Ranking antibody variants against a helix-turn-helix protein

The target was a helix-turn-helix domain-containing protein: MEIISISVKVFDTLAKRVEDIEEKAERLYRRQEDLGLKKWLDNQDVCEILDITKRTLQSYREKGLLPYSRIEHKIRYKQEDVQKLLQSSAHQSKKM

The starting antibody Fv had a heavy chain (HC) and a light chain (LC), each numbered sequentially: VH: EVQLVQSGAEVKKPGASVKVSCKASGYTLQSRMIHWVRQAPGQGLEWIGGIHAGYGLRVYRRKFQGRVTMTADTSTSTVYMELSSLRSEDTAVYYCARQSRHRYLDVWGQGTLVTVSS VL: DVQVTQSPSSLSASVGDRVTITCRSSQSLLELFGSYDFSWYLHKPGKAPQLLIYETSKRASGVPDRFSGSGSGTDFTLTISSLQPEDFATYYCMQSFLVYSTFGQGTKVEIK

A model of the two together, with the target as the first chain:
Amino acid sequence: MEIISISVKVFDTLAKRVEDIEEKAERLYRRQEDLGLKKWLDNQDVCEILDITKRTLQSYREKGLLPYSRIEHKIRYKQEDVQKLLQSSAHQSKKM
Amino acid sequence: EVQLVQSGAEVKKPGASVKVSCKASGYTLQSRMIHWVRQAPGQGLEWIGGIHAGYGLRVYRRKFQGRVTMTADTSTSTVYMELSSLRSEDTAVYYCARQSRHRYLDVWGQGTLVTVSS
Amino acid sequence: DVQVTQSPSSLSASVGDRVTITCRSSQSLLELFGSYDFSWYLHKPGKAPQLLIYETSKRASGVPDRFSGSGSGTDFTLTISSLQPEDFATYYCMQSFLVYSTFGQGTKVEIK
């Protein structure tokens, strides 16, 4: 009982440190993304950027307005394709 | 309280560049798009473009494409708009504004007067 | 080709008057993409623009009940039911599609 209790405490400490390292690594990864280095976006990312629903995003895929790929059974979008869509909407010009 | 605080007035010569800052507080800069809008003397409001600091995405009105650059520094919660090859027509008050989640501009900076003169 | 036509460009009115300002969108392609938003802003010299109405008819926080918005399709209206001294300003509509935003040319409301 006491030996098992000491062993459990050591295990819990190591597990906590691993979790802390994982959290720190994730925060560093997110800071890199804040610098605009993320190449691939998921559905939620695109919905947030374009301020659209997932249903509207599905419509964009079906109409060919936004290219996508399936990577590991998940729908992904290139950052550059989302950038091109945004920029093409802004270039719907007004006469000077 | 959500605020956007811009840098001070600038006087520039034609052909120069200007870089206006917009510091955000009261929310996470990365969570919303920041737009830039200007008003030249005697004119209406004119949209310049926007930046999403969280994704590093930028959209510029065609009129400004090639002359405007928007950047962000998330560590200081600040966005920048740089306009190059300045002309006298670029004399205006420049505003930054935060986009809400429903595509309207809910919080505005105080404005930055940029004067382009010889 | 996105255009937003705002009318009138200016008007003169007295305190207590009912004022109506309209915006028309030329953009039929917006119907193919689902939706777009219309908002109204008040702008006084030396001050930042101020949001009045969003999502066509919703008043922003702190905006008095005398301001109302309406519209559908391509036609949108801002109404001030009883003009007050602080309401003399320039008003702008704004149409948003995705990230792209387009302002009307403005309506200056002046004291008669």
């Amino acid at each position: 009982m006491e030996i098992i209790s000491i062993s459990v405490k050591v295990f819990d400490t190591l597990a906590k440190r691993v979790e802390d390292i994982e959290e720190k690594a994730e925060r560093l990864y997110r800071r890199q993304e804040d610098l605009g280095l993320k190449k691939w976006l998921d559905n939620q990312d695109v919905c947030e950027i374009l301020d659209i629903t997932k249903r509207t995003l599905q419509s964009y895929r079906e109409k060919g307005l936004l290219p996508y790929s399936r990577i590991e059974h998940k729908i992904r979008y290139k950052q550059e394709d989302v950038q091109k869509l945004l920029q093409s909407s802004a270039h719907q010009s007004k006469k000077m | 309280e959500v605020q956007l605080v811009q840098s001070g007035a600038e006087v520039k010569k034609p052909g120069a560049s200007v870089k206006v800052s917009c510091k955000a507080s009261g929310y996470t800069l990365q969570s919303r798009m920041i737009h830039w809008v200007r008003q030249a003397p005697g004119q209406g409001l004119e949209w310049i473009g926007g930046i999403h600091a969280g994704y590093g995405l930028r959209v510029y009105r065609r009129k400004f494409q090639g002359r405007v650059t928007m950047t962000a520094d998330t560590s200081t919660s600040t966005v920048y708009m740089e306009l190059s090859s300045l002309r006298s027509e670029d004399t205006a008050v420049y505003y930054c504004a935060r986009q809400s989640r429903h595509r309207y501009l809910d919080v505005w900076g105080q404005g930055t007067l940029v004067t382009v003169s010889s | 080709d996105v255009q937003v036509t705002q009318s009138p460009s200016s008007l003169s009115a007295s305190v207590g008057d009912r004022v109506t300002i309209t915006c028309r969108s030329s953009q039929s392609l917006l119907e193919l993409f689902g939706s777009y938003d219309f908002s109204w802003y008040l702008h006084k010299p030396g001050k930042a623009p101020q949001l009045l109405i969003y999502e066509t008819s919703k008043r922003a926080s702190g905006v008095p009940d005398r301001f109302s918005g309406s519209g559908s399709g391509t036609d949108f209206t801002l109404t001030i039911s009883s003009l007050q001294p602080e309401d003399f300003a320039t008003y702008y509509c704004m149409q948003s599609f995705l990230v792209y935003s387009t302002f009307g040319q403005g309506t200056k409301v002046e004291i008669k």

All structures and outcomes here are computed predictions, and none was measured in an experiment.

The first variant changed HC leucine 57 to phenylalanine, HC glutamine 99 to glutamate, HC histidine 102 to serine and LC tyrosine 100 to threonine. It was a far poorer predicted binder, so the starting design remained the parent sequence. HC Leu57, in CDR-H2, had rested against target Ile49, Gln79, Gln83 and Leu86, and LC Tyr100 against target Ala90. Both CDR-H3 residues had lain near target Asp51, which might repel a new glutamate. No reliable complex emerged, and no single mutation could be blamed.

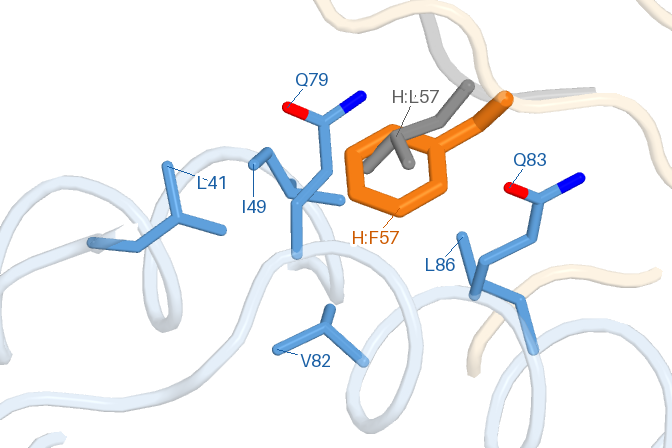
HC leucine 57 to phenylalanine near target Ile49, Val82 and Leu86, with the old side chain gray, the new one orange and target residues blue. Throughout, dashed lines are the polar contacts of just the one model drawn; the discussion ignores those that don't recur across predictions.

Mutating HC arginine 103 to tyrosine, in CDR-H3, left predicted binding about the same and was not kept. Both side chains lay against target Asp51 and hydrogen-bonded to its backbone, suggesting that a positive charge was not essential. Tyrosine also reached the backbone of target Leu50, while LC Phe33 lost its packing with target Tyr60.

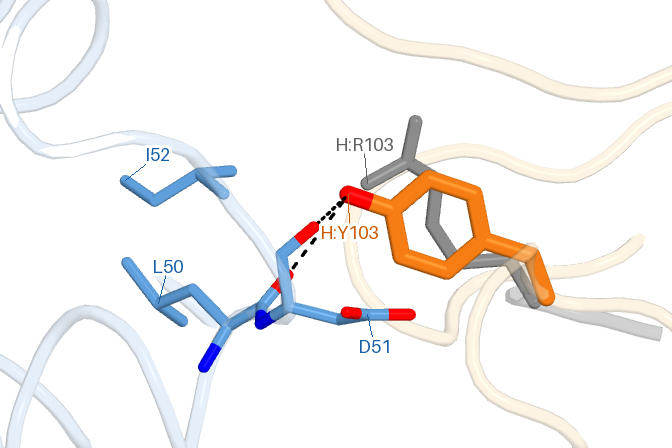
HC arginine 103 to tyrosine, beside target Leu50, Asp51 and Ile52.

LC glycine 34 to glutamate, in CDR-L1, was expected to help and entered the parent sequence. Glycine had made no lasting contact, whereas glutamate formed a hydrogen bond with target Ser59 and a salt bridge with target Lys63. Pairing a carboxylate with this polar stretch of helix apparently outweighed the packing lost by LC Phe33 and Phe97. LC Leu29 also gained contact with target Gln92.

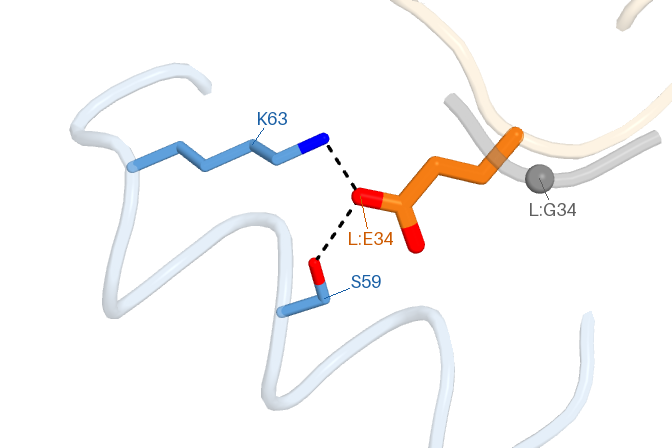
LC glycine 34 to glutamate, with target Ser59 and Lys63.

Next, HC methionine 33 to tryptophan, in CDR-H1, gave a better predicted binder and was also carried forward. Methionine had not steadily engaged the target. Tryptophan leaned on target Leu86 and hydrogen-bonded to the backbone of target Ile49. Its indole probably suited the site by combining a broad nonpolar face with an NH donor.

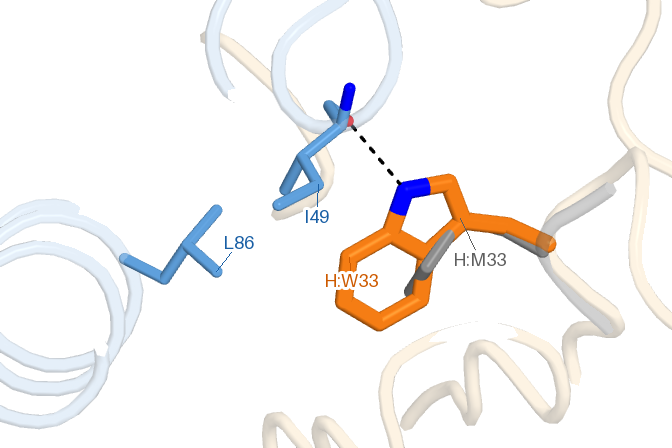
HC methionine 33 to tryptophan, with target Ile49 and Leu86.

Another variant combined HC leucine 57 to glycine, HC arginine 101 to tyrosine, LC phenylalanine 33 to aspartate and LC valine 99 to aspartate. Far inferior by the score, it was discarded. HC Arg101 had only grazed the target, but HC Leu57 had covered target Ile49, LC Phe33 target Tyr60, and LC Val99 target Leu86. The variant could not be placed with confidence. Removing nonpolar side chains and bringing charges to nonpolar surfaces was a plausible cause.

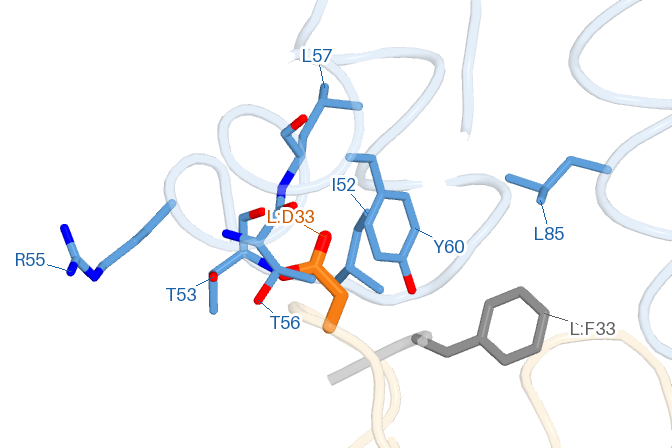
LC phenylalanine 33 to aspartate, overlaid on the parent's pose near target Thr56, Tyr60 and Leu85.

Changing LC glutamate 34 to aspartate was neutral by the score, and glutamate stayed. The shorter acid retained both interactions with target Ser59 and Lys63, so the carboxylate seemed to matter more than its reach.

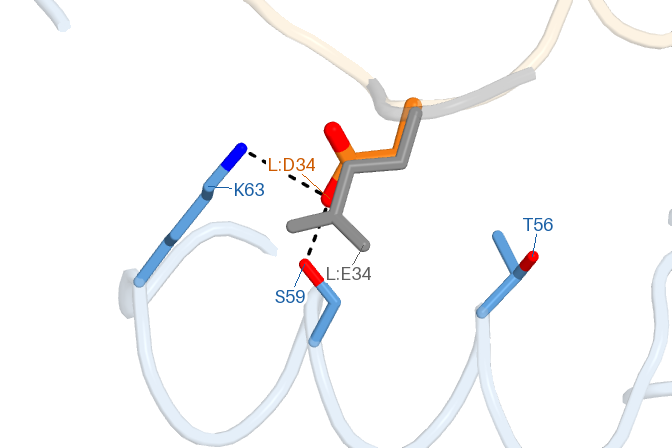
LC glutamate 34 to aspartate, near target Thr56, Ser59 and Lys63.

LC leucine 32 to threonine, in CDR-L1, was expected neither to help nor to hurt and was not adopted. Threonine still touched target Leu65, and its backbone hydrogen-bonded to target Lys63. A smaller, more polar residue appeared tolerable here.

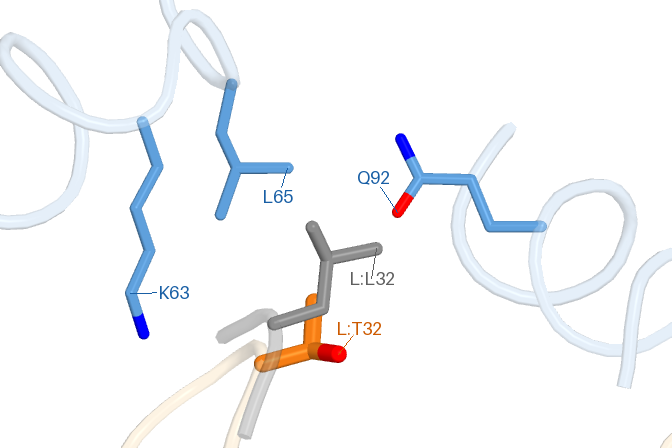
LC leucine 32 to threonine, near target Lys63, Leu65 and Gln92.

HC tryptophan 33 to serine, HC leucine 57 to phenylalanine, LC glutamate 34 to glycine and LC tyrosine 100 to serine were then made together. The set was expected to hurt greatly, and the parent sequence stood. HC Ser33 and LC Gly34 made no stable contacts, giving up the indole packing and the salt bridge. Those losses probably contributed, given the earlier single mutations at these positions. HC Phe57 additionally reached target Val82 and Leu86, and LC Ser100 bonded to the backbone of target Ser89, but the new contacts did not compensate.

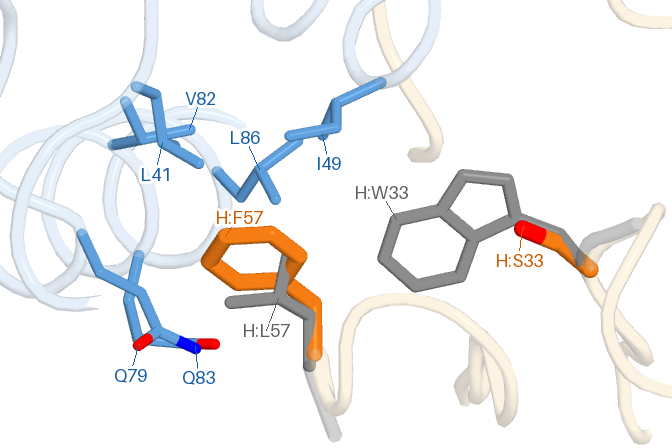
HC leucine 57 to phenylalanine and tryptophan 33 to serine near target Ile49, Val82 and Leu86, with the parent overlaid on the new pose.

With HC arginine 58 to glycine, in CDR-H2, predicted binding hardly moved, and arginine was retained. This position hydrogen-bonded to target Gln83 through its own backbone, which glycine could do equally well.

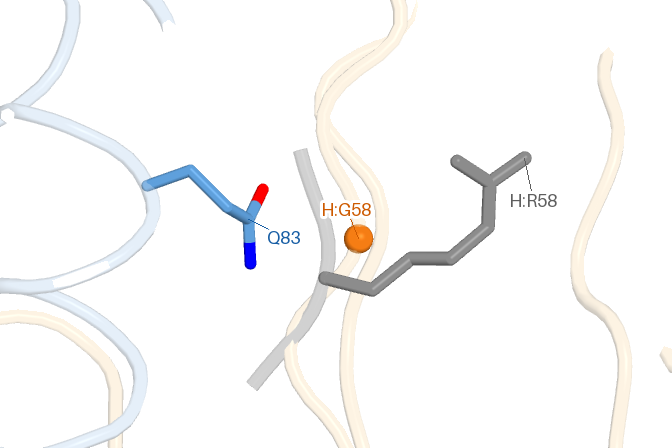
HC arginine 58 to glycine, beside target Gln83.

HC tyrosine 55 to aspartate, in the same loop, produced a much poorer predicted binder and was rejected. Tyrosine had lain across target Leu41, Asp45 and Ile49 and hydrogen-bonded to target Asp45 and Glu48. No trustworthy arrangement was obtained for the variant. Aspartate probably both removed the ring's packing and set a negative charge beside two target acids.

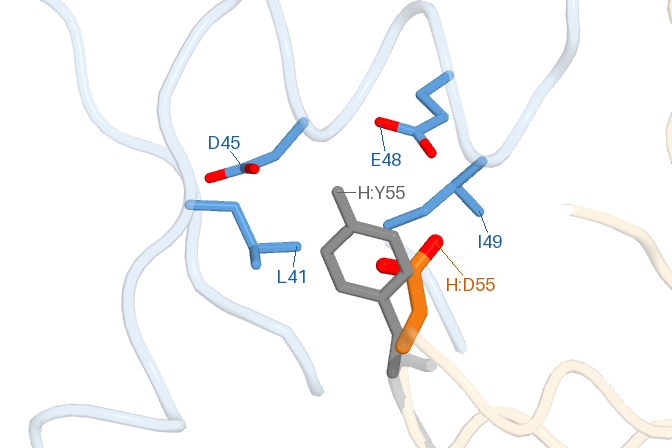
HC tyrosine 55 to aspartate, overlaid on the parent's pose by target Leu41, Asp45, Glu48 and Ile49.

The next variant carried HC tyrosine 55 to asparagine, HC arginine 103 to lysine, LC phenylalanine 33 to tyrosine and LC leucine 98 to tyrosine. It was markedly inferior by the score and was dropped. HC Lys103 formed a salt bridge with target Asp51, and both new LC tyrosines contacted target Tyr60 and Leu85. However, HC Asn55 no longer reached target Leu41, Asp45 or Glu48, LC Glu34 lost its polar partners, and LC Val99 left target Leu86. Local gains seemingly could not offset losses across the interface.

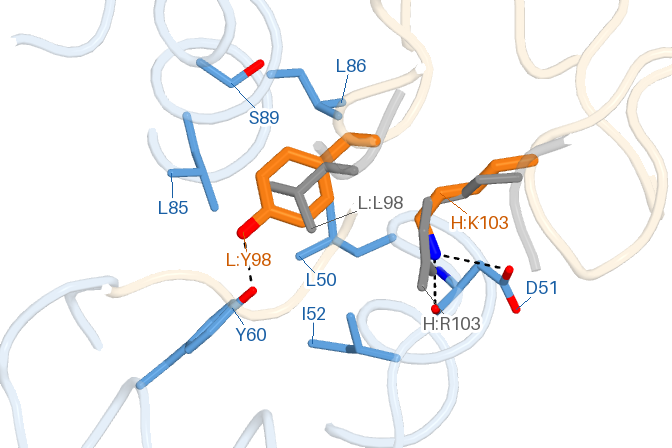
LC leucine 98 to tyrosine and HC arginine 103 to lysine, with target Asp51, Tyr60, Leu85 and Leu86.

HC arginine 58 to threonine scored level with the parent sequence and was not kept. The backbone bond to target Gln83 persisted, again suggesting that the side chain mattered little.

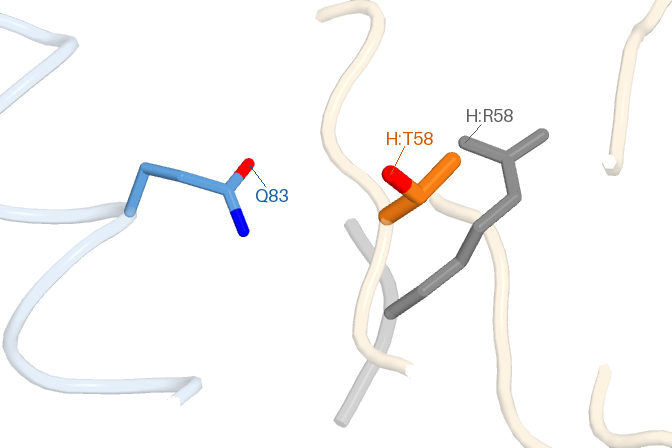
HC arginine 58 to threonine, beside target Gln83.

Mutating HC serine 100 to asparagine, in CDR-H3, gave a comparable predicted binder, so serine remained. Serine had only brushed target Asp51 and asparagine found no steady partner, as expected of a peripheral position.

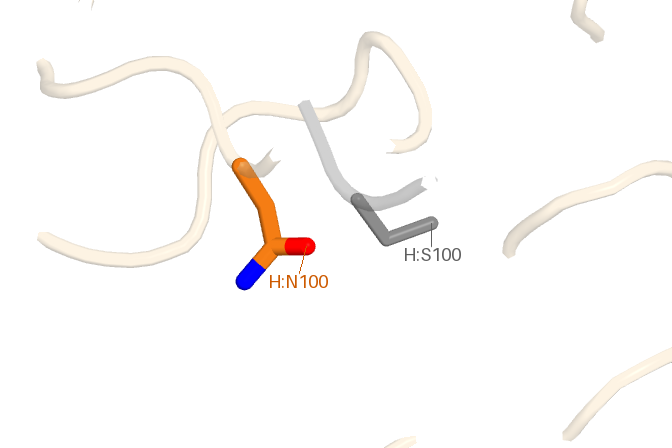
HC serine 100 to asparagine, with no target residue near enough to draw.

HC tyrosine 55 to tryptophan was then combined with LC leucine 29 to lysine, LC phenylalanine 97 to leucine and LC tyrosine 100 to serine. This variant was superior by the score and became the parent sequence. HC Trp55 gave up the hydrogen bonds to target Asp45 and Glu48 but kept the ring's packing and extended it to target Lys39. Nearby, HC Trp33, Gly56 and Leu57 gained contacts with target Ile49, Gln79 and Val82, respectively. LC Lys29 touched target Ser93 instead of Gln92, LC Leu97 remained marginal, and LC Ser100 kept contact with target Ala90 but not Ser89. Broader aromatic packing may have helped, although no variant isolated it.

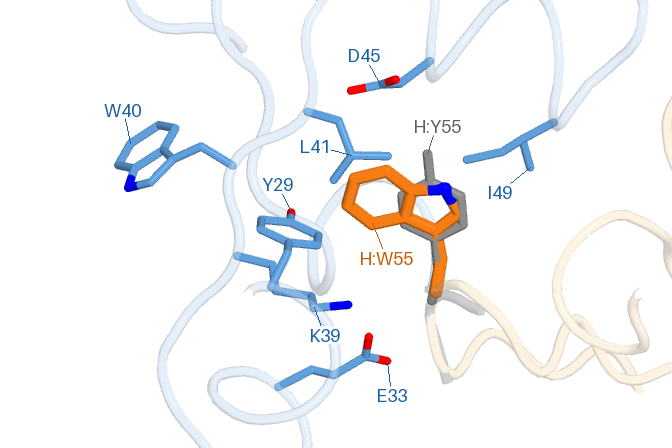
HC tyrosine 55 to tryptophan near target Lys39, Leu41, Asp45 and Ile49, with the parent overlaid on the new pose.

A further variant changed HC glycine 54 to arginine, HC glycine 56 to serine, HC histidine 102 to tryptophan and LC leucine 98 to serine. These mutations were expected to hurt severely and were not retained. HC Arg54 found no steady partner, and HC Ser56 kept the backbone bond to target Gln79. HC Trp102 lost histidine's hydrogen bond and packing with target Asp51, while LC Ser98 traded target Tyr60 and Leu85 for Ile49 and Leu50. The antibody also shifted on the target, making individual effects hard to separate.

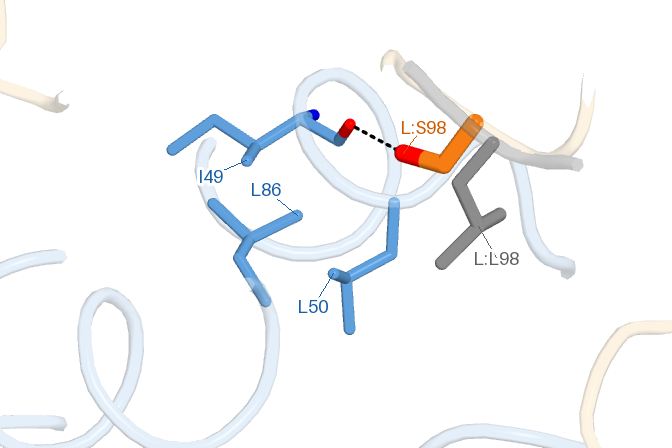
LC leucine 98 to serine near target Ile49, Leu50 and Leu86, with the parent overlaid on the new pose.

Together, HC arginine 103 to glutamate, LC phenylalanine 33 to tyrosine, LC leucine 98 to asparagine and LC valine 99 to proline gave a far poorer predicted binder, which was set aside. Its position on the target was too uncertain to assign contacts. Glutamate could not replace arginine as a donor to the backbone of target Leu50 and Asp51, and may have been repelled by that acid. The CDR-L3 mutations probably also disturbed packing against target Tyr60, Leu85 and Leu86.

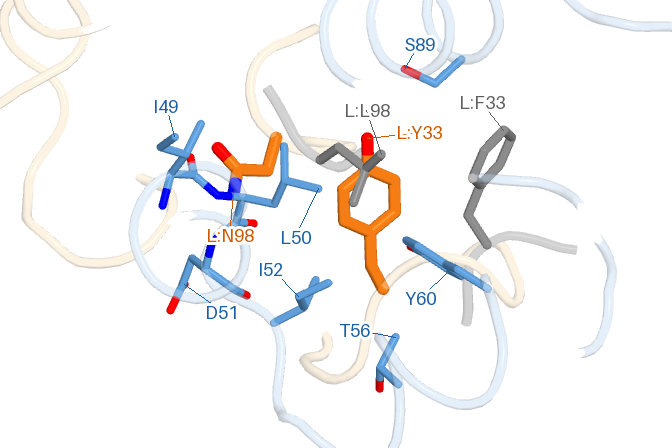
LC phenylalanine 33 to tyrosine and leucine 98 to asparagine, overlaid on the parent's pose near target Leu50, Tyr60 and Ser89.

The best design overall carried HC Trp33 and Trp55 with LC Lys29, Glu34, Leu97 and Ser100. It was a far better predicted binder than the start, with a confidently modelled interface. Its sequence was: VH: EVQLVQSGAEVKKPGASVKVSCKASGYTLQSRWIHWVRQAPGQGLEWIGGIHAGWGLRVYRRKFQGRVTMTADTSTSTVYMELSSLRSEDTAVYYCARQSRHRYLDVWGQGTLVTVSS VL: DVQVTQSPSSLSASVGDRVTITCRSSQSKLELFESYDFSWYLHKPGKAPQLLIYETSKRASGVPDRFSGSGSGTDFTLTISSLQPEDFATYYCMQSLLVSSTFGQGTKVEIK

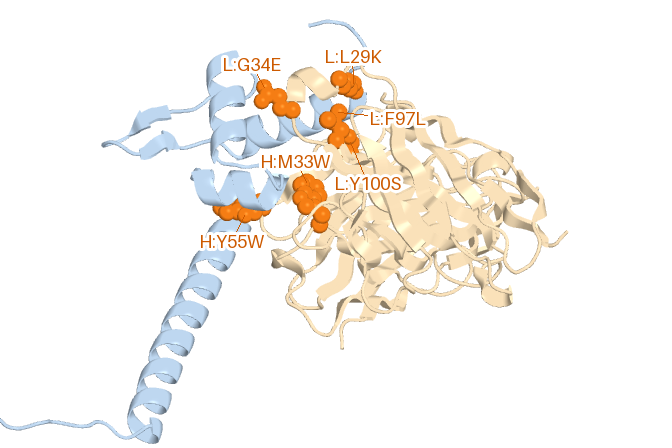
The final complex, with the target pale blue, the binder pale orange and side chains that differ from the start as orange spheres.

The predictions favored a nonpolar core with polar contacts around it. Tryptophans at HC 33 and 55 and leucine at HC 57 covered the target surface around Leu41, Ile49 and Leu86, while LC Phe33, Leu98 and Val99 covered target Tyr60, Leu85 and Leu86. Either acid at LC 34 suited target Ser59 and Lys63, and hydrogen-bonding side chains at HC 102 and 103 engaged target Asp51. HC 58, HC 100 and LC 32 tolerated the substitutions tried.

The clearest thing the predictions disfavored was aspartate at HC 55, beside target Asp45 and Glu48. Combined mutations also argued, less directly, against adding acids near target Asp51 or placing small or polar residues at the core packing positions.